User: This site sets a mixed chemical problem. One part is a helix face with charged and polar side chains around a greasy patch; the other is a strand whose backbone can pair with a binder loop. How can a nanobody satisfy both? The target is an acylphosphatase from Desulfuromonas, possibly one domain of a longer protein.
Target sequence: MNLIRATLRISGRVQGVGYRNFVQQSATSFALTGWARNCTDGDVEVVVEGEEGDIRHLINCCQQGPSRAQVDKVNMSLSAHTGEFGSFSIRY
Starting nanobody: QVQLQESGGGLVQAGGSLRLSCAASGNILSIWLWGWYRQAPGKEREFVASISDGGSTNYADSVKGRFTISRDNAKNTVYLQMNSLKPEDTAVYYCAVLTVVSEERYELESYWGQGTQVTVSS

The predicted pose of the binder on its target:
């Protein structure tokens, strides 16, 4: 088991298309914790913690996005798992 | 900068096989995750398969048992072997990578290929 944190910045047509809810549903299904929020520049930011294999599955979902989304780019950084989150939430 | 070059698409009869390739070039430190996605006309982009730097694979349910992802690290190339092709596999197939851009900060960035057309006739 390799617990990590990933911080993602997703660019494209990703706001107003159900993207954060899609990410929350996907993350919850993998038992991942963290949050997703809309950024003022039109990007979505995701902070997620959990098992590395499950995070890789989430990243596949993030690249796909929901049907109305167009994902152009993902920037990511990896860091140490903190255990600070109890669930996966949407931040406003 | 990373460039992805896809090849191997084409026209094939139902039940046939194709092998897609995607070669990465440019200023590459390492590739953390390779992925294949597809998009049919009038439909959303769909995840097909992925392979990690450690060799772990993941497949969409619609292609399990028919498609195999593999890679050649020495050539910075990922492959998608597609067997038992069906008309519903018809799509533009895109290669995507998540590549390390800063080892110092553990930062990664995604890149997409331009896509290769796969057409499966009945």
């Amino acid at each position: 088991m390799n617990l990590i944190r990933a911080t993602l910045r997703i660019s494209g047509r990703v706001q107003g298309v159900g993207y954060r809810n899609f990410v929350q549903q996907s993350a919850t299904s993998f038992a991942l914790t963290g949050w997703a929020r809309n950024c003022t520049d039109g990007d979505v930011e995701v902070v997620v913690e959990g098992e590395e294999g499950d995070i890789r599955h989430l990243i596949n979902c993030c690249q796909q996005g929901p049907s109305r989304a167009q994902v152009d780019k993902v920037n990511m950084s990896l860091s140490a798992h903190t255990g600070e989150f109890g669930s996966f939430s949407i931040r406003y | 900068q990373v460039q992805l070059q896809e090849s191997g698409g084409g026209l094939v009869q139902a039940g046939g096989s194709l092998r897609l390739s995607c070669a990465a070039s440019g200023n590459i430190l390492s590739i953390w995750l390779w992925g294949w996605y597809r998009q049919a006309p009038g439909k959303e982009r769909e995840f097909v398969a992925s392979i990690s730097d450690g060799g772990s694979t993941n497949y969409a349910d619609s292609v399990k048992g028919r498609f195999t992802i593999s890679r050649d690290n020495a050539k910075n190339t990922v492959y998608l072997q597609m067997n038992s092709l069906k008309p519903e596999d018809t799509a533009v197939y895109y290669c995507a990578v998540l590549t390390v851009v800063s080892e110092e900060r553990y930062e990664l960035e995604s890149y997409w290929g331009q896509g290769t057309q796969v057409t499966v006739s009945s």

Expert: It has to match charge on the helix, fill the greasy patch and keep its loop paired with the strand. In the starting model, binder Asp53 and Glu109 form salt bridges with target Arg56 and Lys73. Binder Trp32 and Leu98 pack on target Ile59 and Met76, while CDR3 residues 106, 108 and 110 pair with the strand at Leu78, Met76 and Val74. All of the structures here, and every change in binding, come from computation, not from experiment. Residues are numbered sequentially along each chain, not by an antibody scheme.

User: Start with two acidic changes, N58D in CDR2 and E107D in CDR3. What do they do?

Expert: Together, N58D and E107D are predicted to impair binding, so the starting design remains the current lead. The contacts don't explain why. Asn58 packs on target His57; Asp58 still does, and adds a hydrogen bond to it. Glu107 lies only lightly against Met76 and Ser77, whereas Asp107 hydrogen-bonds to Ser77. Local gains like these don't guarantee a better complex.

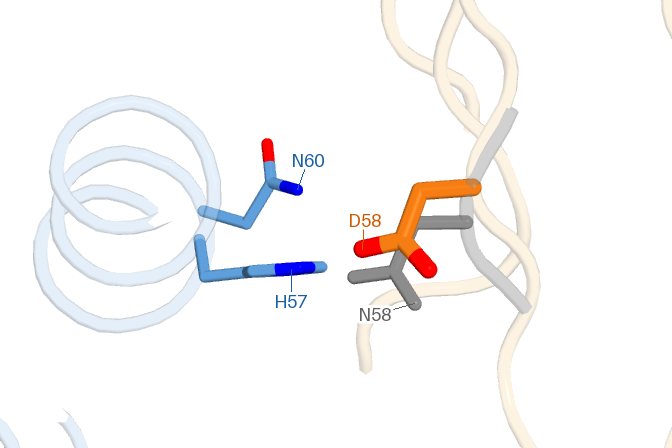
N58D beside the target's His57 and Asn60, with the old side chain gray, the new one orange and the target's residues blue. Dashes in these pictures mark polar contacts in a single prediction; only those that persist from model to model count as bonds in the text.

User: What about R105M with L108I, both in CDR3?

Expert: The pair R105M and L108I is expected to reduce affinity, and neither mutation is kept. Residue 105 has only slight target contact either way. Leu108 packs on target Met76 and Leu78; Ile108 keeps the backbone pairing with Met76 but loses the packing on Leu78. Framework contacts with Gln63 and Gln64 also disappear. A branched side chain may fit less well here, though the pair can't be separated.

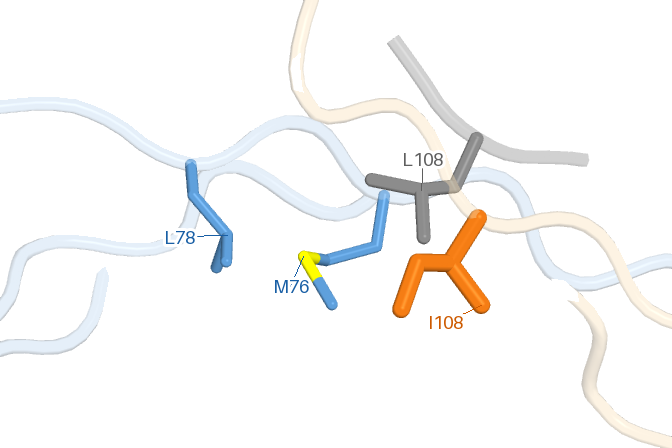
L108I beside the target's Met76 and Leu78.

User: And two greasy replacements in CDR2, S50I and D53I?

Expert: S50I and D53I together are predicted to impair binding greatly, so the lead stands. Ser50 hydrogen-bonds to target Asn60, while Ile50 can only pack on it. Asp53 has a salt bridge with target Arg56, and Ile53 keeps no more than a glancing touch. The likely reason is that greasy side chains can't replace these polar and charged interactions, but the share of each mutation is unknown.

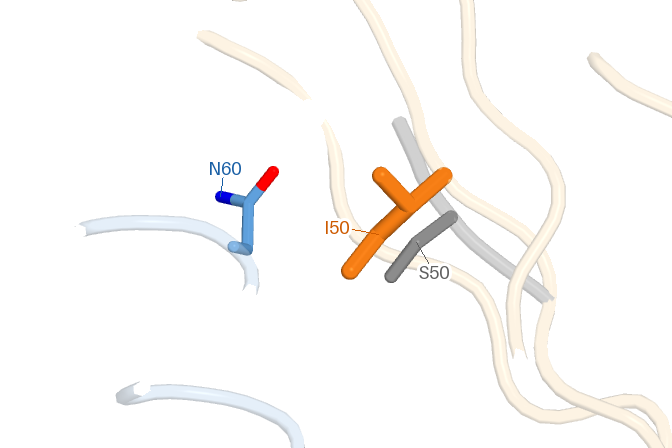
S50I beside the target's Asn60.

User: Now a single mutation, S110G, near the end of CDR3?

Expert: S110G is expected to reduce affinity sharply and is dropped. Ser110 pairs with target Val74 backbone to backbone, and its side chain also hydrogen-bonds to the Val74 backbone. The model of the Gly110 design is too uncertain to compare contacts. Still, glycine has no side chain with which to make that second bond, which may be part of the loss.

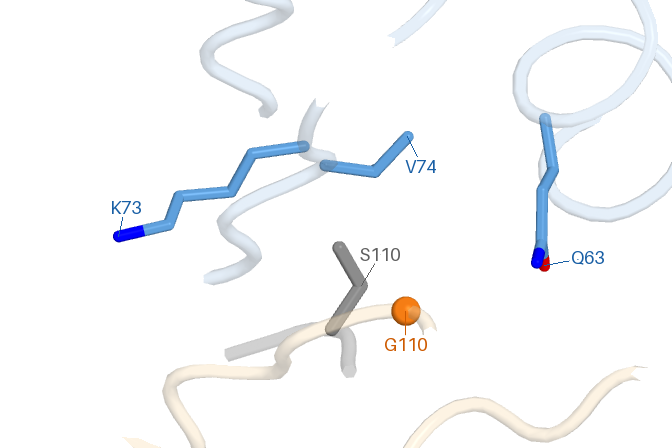
S110G beside the target's Gln63, Lys73 and Val74.

User: Try L98V and Y106R together, again in CDR3.

Expert: L98V with Y106R is predicted to improve binding greatly, and both mutations enter the current lead. Val98 touches Ile59, Gln63 and Met76 only lightly, where Leu98 packed on Ile59 and Met76. Arg106 keeps Tyr106's backbone pairing with target Leu78 and its packing there. Elsewhere, Tyr37, Ser110 and Trp112 gain hydrogen bonds to the target, while Arg45 loses one. Those gains may contribute, but the result can't be assigned to either mutation.

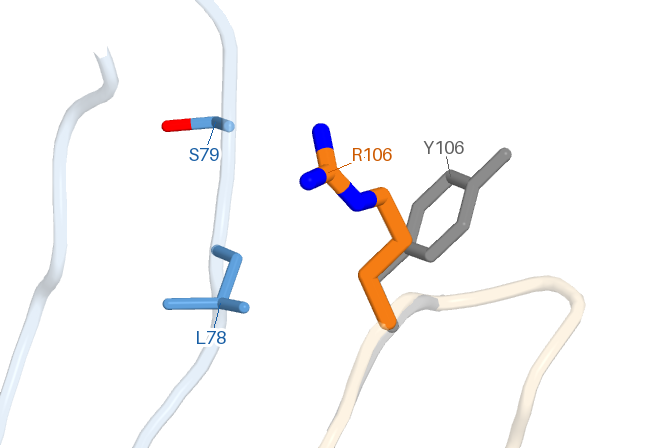
Y106R beside the target's Leu78 and Ser79.

User: On this new lead, does S110T change much?

Expert: Yes: S110T is expected to reduce affinity sharply, so Ser110 stays. Thr110 retains both hydrogen bonds to target Val74 and even packs on Gln63. What goes is the backbone hydrogen bond from residue 110 to Lys73, along with Trp112's bond to the Val71 backbone. Threonine's extra bulk probably disturbs a close fit.

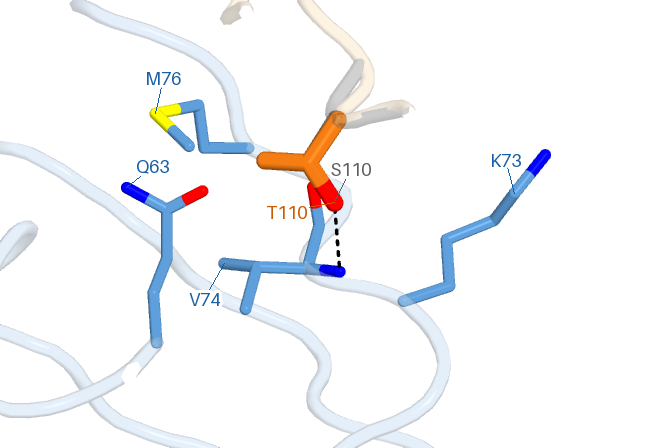
S110T beside the target's Gln63, Lys73, Val74 and Met76.

User: What if L33G in CDR1 is combined with L108E in CDR3?

Expert: L33G plus L108E is predicted to impair binding severely, and the lead is unchanged. Leu33 makes only light contact with Arg56, Ile59 and Asn60, but Leu108 packs on Met76 and Leu78. The new contacts can't be read reliably. Putting a charge against that greasy pair is a plausible cause, though L33G may also contribute.

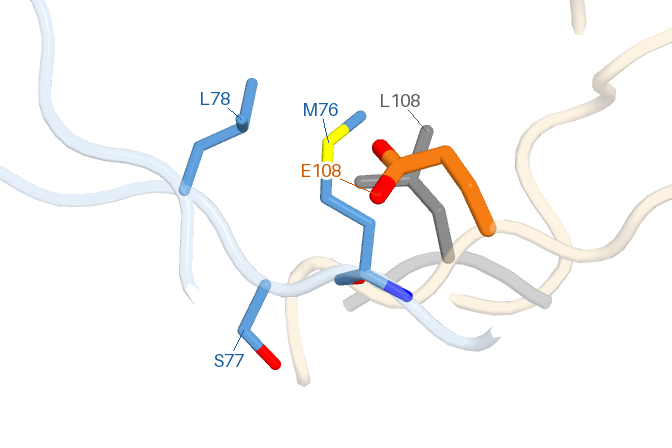
L108E beside the target's Met76, Ser77 and Leu78.

User: Back to position 110, this time with S110E?

Expert: S110E is expected to reduce affinity by a large margin, and it isn't carried forward. Serine's contacts with Lys73 and Val74 can't be traced in the new model, which has no trustworthy placement. Glutamate is much larger than serine, so size is again a likely problem, even with a lysine nearby.

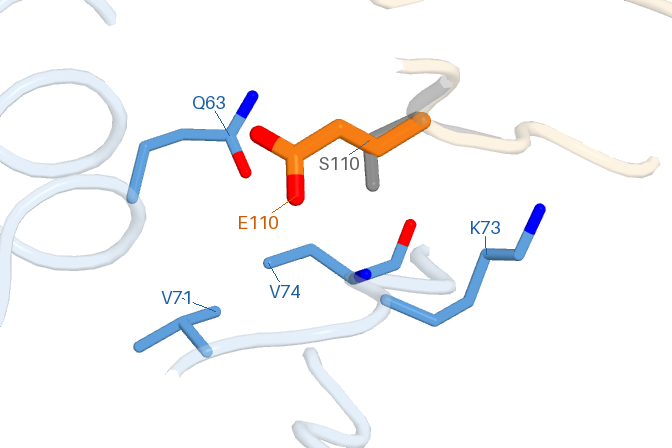
S110E laid onto the earlier design's pose, beside the target's Gln63, Val71, Lys73 and Val74.

User: And S52K in CDR2?

Expert: S52K is predicted to impair binding greatly; Ser52 remains in the lead. Serine packs on target Arg56, and the lysine design gives no dependable pose for comparison. Lysine and arginine are both positive, so repulsion is the simplest inference.

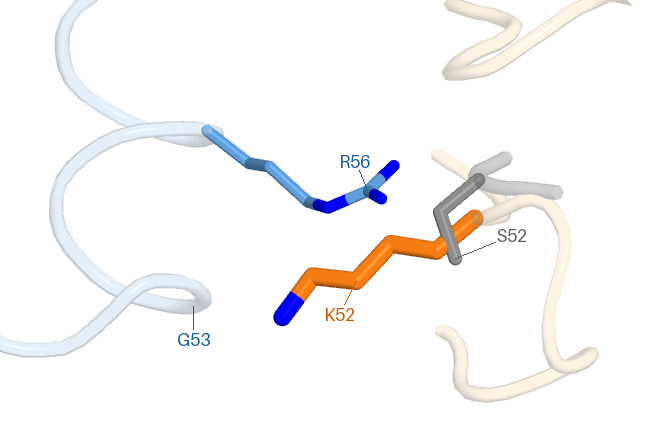
S52K beside the target's Gly53 and Arg56.

User: Does S52R fare differently when D53I is added?

Expert: No, S52R with D53I is also expected to reduce affinity sharply, so neither is kept. Ser52 packs on target Arg56 and Asp53 forms a salt bridge with it. The pair would set a positive charge near Arg56 while removing the negative one, a likely double penalty. The modelled pose is too unsure to show it directly.

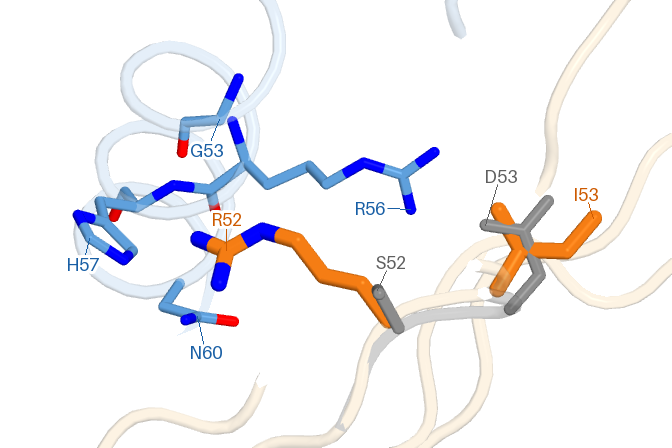
S52R and D53I laid onto the earlier design's pose, beside the target's Gly53, Arg56, His57 and Asn60.

User: What happens if the arginine at 106 changes sign, as R106E?

Expert: R106E is predicted to impair binding greatly, and Arg106 is retained. Arginine pairs with the Leu78 backbone and packs on that residue; the glutamate design has no reliable pose. The loss suggests that a negative charge is unwelcome here, but the listed contacts show no charged partner that would explain it.

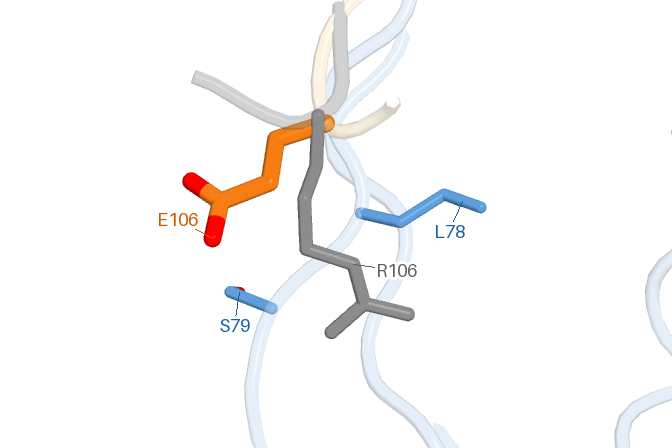
R106E beside the target's Leu78 and Ser79.

User: Next to it, how about L108I with E109L?

Expert: L108I and E109L together are expected to reduce affinity strongly, leaving the lead as it was. Leu108 packs on Met76 and Leu78, while Glu109 has a salt bridge with target Lys73. Leucine at 109 can't form that bridge, which probably costs binding. With no confident model, the part played by L108I stays open.

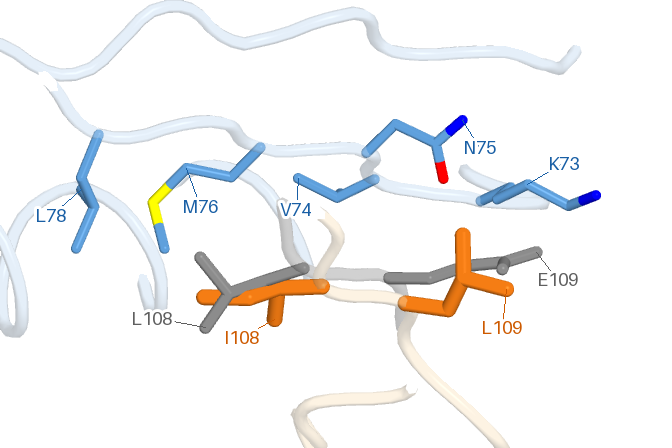
L108I and E109L beside the target's Lys73, Val74, Asn75, Met76 and Leu78.

User: And two amides, L108Q and S110N?

Expert: L108Q with S110N is predicted to impair binding severely, so both original residues stay. Leu108 serves the greasy contact with Met76 and Leu78, and Ser110 the hydrogen bonds at Lys73 and Val74. A polar glutamine is a poor substitute for the first, and asparagine is bulkier than the second. The new interface is too poorly defined to divide the blame.

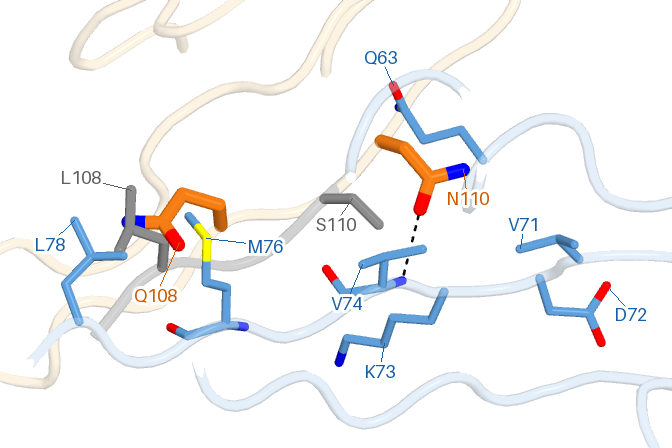
L108Q and S110N beside the target's Gln63, Val71, Asp72, Lys73, Val74, Met76 and Leu78.

User: Consider CDR1 again, with L33Q alone.

Expert: L33Q is expected to enhance affinity, and it joins the current lead. Leu33 only brushed Arg56, Ile59 and Asn60. Gln33 hydrogen-bonds to target Arg56 and Asn60 and packs on Arg56. A polar side chain probably suits these polar neighbors better. Val98 also gains packing on Met76, while Trp32 loses its own.

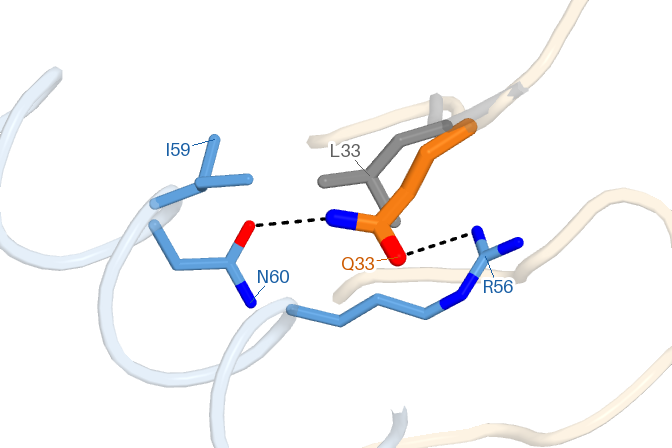
L33Q beside the target's Arg56, Ile59 and Asn60.

User: Would N58E, also facing the helix, change the picture?

Expert: N58E alone is predicted to leave binding about the same, so the lead doesn't change. Asn58 packs on target His57. Glu58 does too, and adds hydrogen bonds to His57 and Asn60. The contacts don't show why these extra bonds bring no net gain.

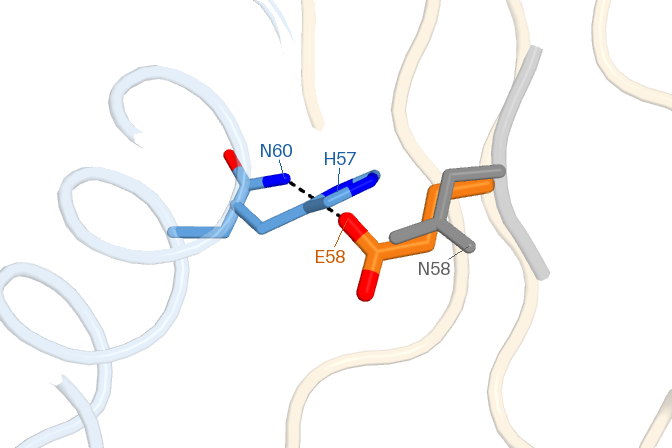
N58E beside the target's His57 and Asn60.

User: And N58E together with V98F?

Expert: N58E plus V98F is expected to enhance affinity, and both become part of the lead. Glu58 makes the same contacts as before. Val98 packed only on Met76, whereas Phe98 packs on Ile59, Gln63, Val74 and Met76, and Trp32 regains Met76. Since N58E alone made little difference, the larger aromatic side chain is the likelier source, though the two may cooperate.

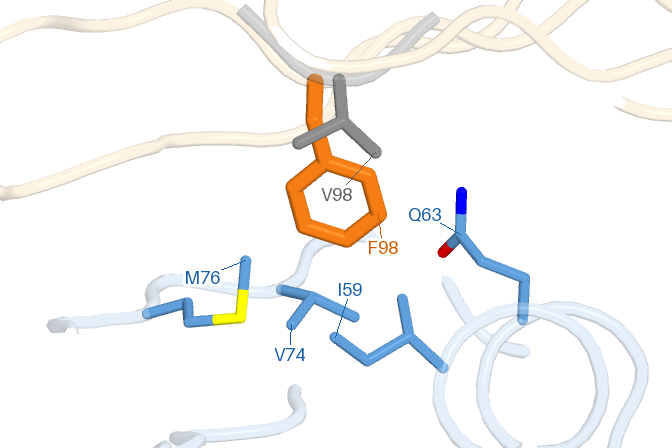
V98F beside the target's Ile59, Gln63, Val74 and Met76.

User: Now S52D with E58L, both in CDR2?

Expert: S52D and E58L together are predicted to make no real difference, and the lead is kept. Asp52 still packs on Arg56 and gains a salt bridge with it. Leu58 still packs on His57 but gives up glutamate's hydrogen bonds to His57 and Asn60. The gain and loss may cancel.

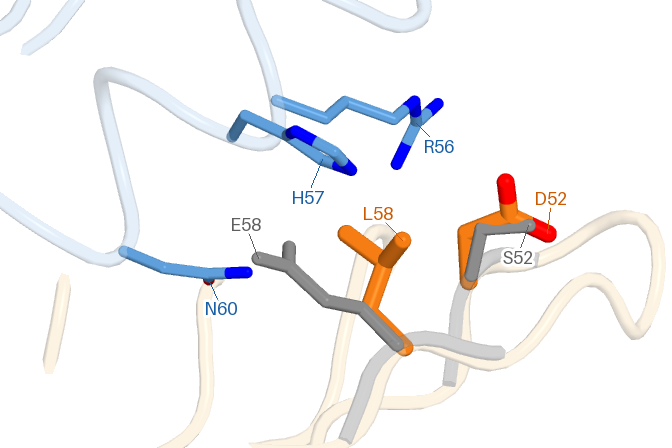
S52D and E58L beside the target's Arg56, His57 and Asn60.

User: What about E107S with Y111R in CDR3?

Expert: E107S plus Y111R is expected to leave affinity roughly unchanged, so neither is adopted. Residue 107 touches Met76 and Ser77 lightly before and after. Tyr111 brushes Lys73, while Arg111 has no steady target contact. Ser110's backbone bond to Lys73 is lost. Both side chains had little contact to lose, which may be why so little changes.

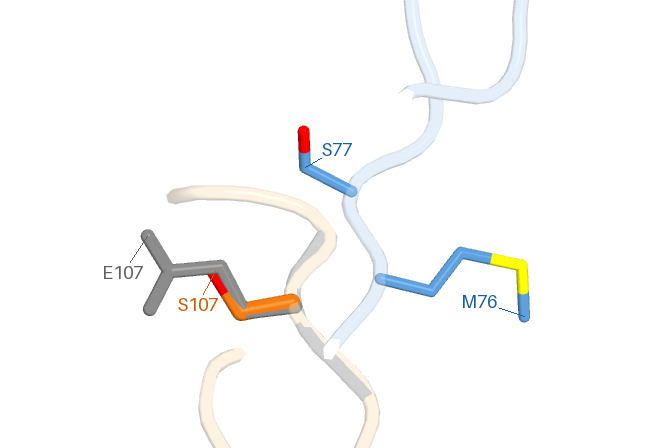
E107S beside the target's Met76 and Ser77.

User: And S50P with F98Q?

Expert: S50P and F98Q are predicted to impair binding greatly, and the lead stands. Pro50 can't replace Ser50's side-chain hydrogen bond to Asn60. Gln98 still packs on Ile59 and Met76 but gives up Gln63 and Val74. Gln33 and Glu58 each lose a hydrogen bond as well. Losing both a polar contact and a greasy one is a reasonable explanation, but their shares are unknown.

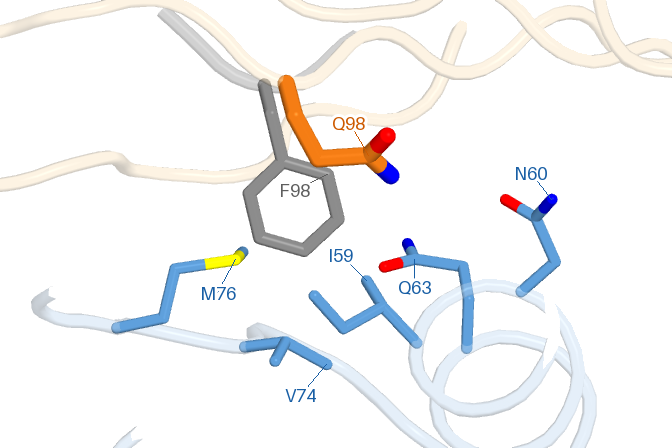
F98Q beside the target's Ile59, Asn60, Gln63, Val74 and Met76.

User: So which design is best overall, and what does this target want from a binder?

Expert: The best is the lead carrying L33Q, N58E, L98F and Y106R, predicted to bind far better than the starting design.
Final nanobody: QVQLQESGGGLVQAGGSLRLSCAASGNILSIWQWGWYRQAPGKEREFVASISDGGSTEYADSVKGRFTISRDNAKNTVYLQMNSLKPEDTAVYYCAVFTVVSEERRELESYWGQGTQVTVSS

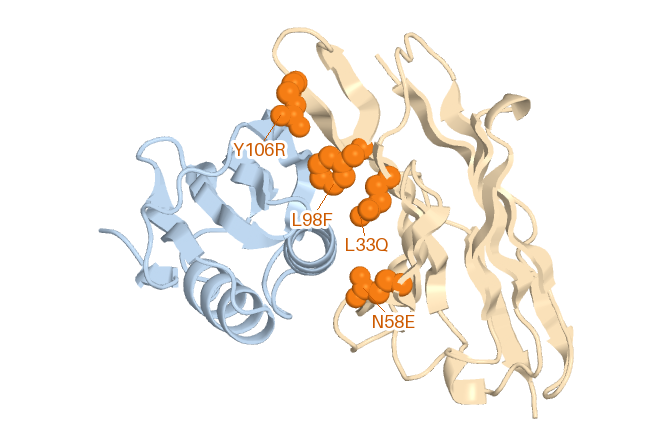
The whole final complex, target pale blue and binder pale orange, with the side chains that differ from the start as orange spheres.

On the helix side, the predictions favor glutamine over leucine at 33, where it meets Arg56 and Asn60. They favor aspartate at 53 for its salt bridge with Arg56 and serine at 50 for Asn60, though both were replaced only within pairs. Position 52 should stay small or acidic: lysine alone does badly, as does arginine in a pair, while aspartate is tolerated in one. Position 58 is more forgiving, since glutamate alone changes little.

In the greasy patch, a large aromatic at 98 looks best, alongside Trp32, which was never varied. Leucine is the safest choice at 108, as isoleucine, glutamate and glutamine all appear in losing pairs, though never alone.

Along the strand, serine at 110 is the firmest lesson: glycine, threonine and glutamate each fail singly in the predictions, so both a missing side chain and a bulkier one are best avoided. Keep glutamate at 109 for Lys73, with the caution that it was changed only alongside 108. At 106, arginine is strongly preferred to glutamate; its advantage over tyrosine is less certain, because that change came together with L98V.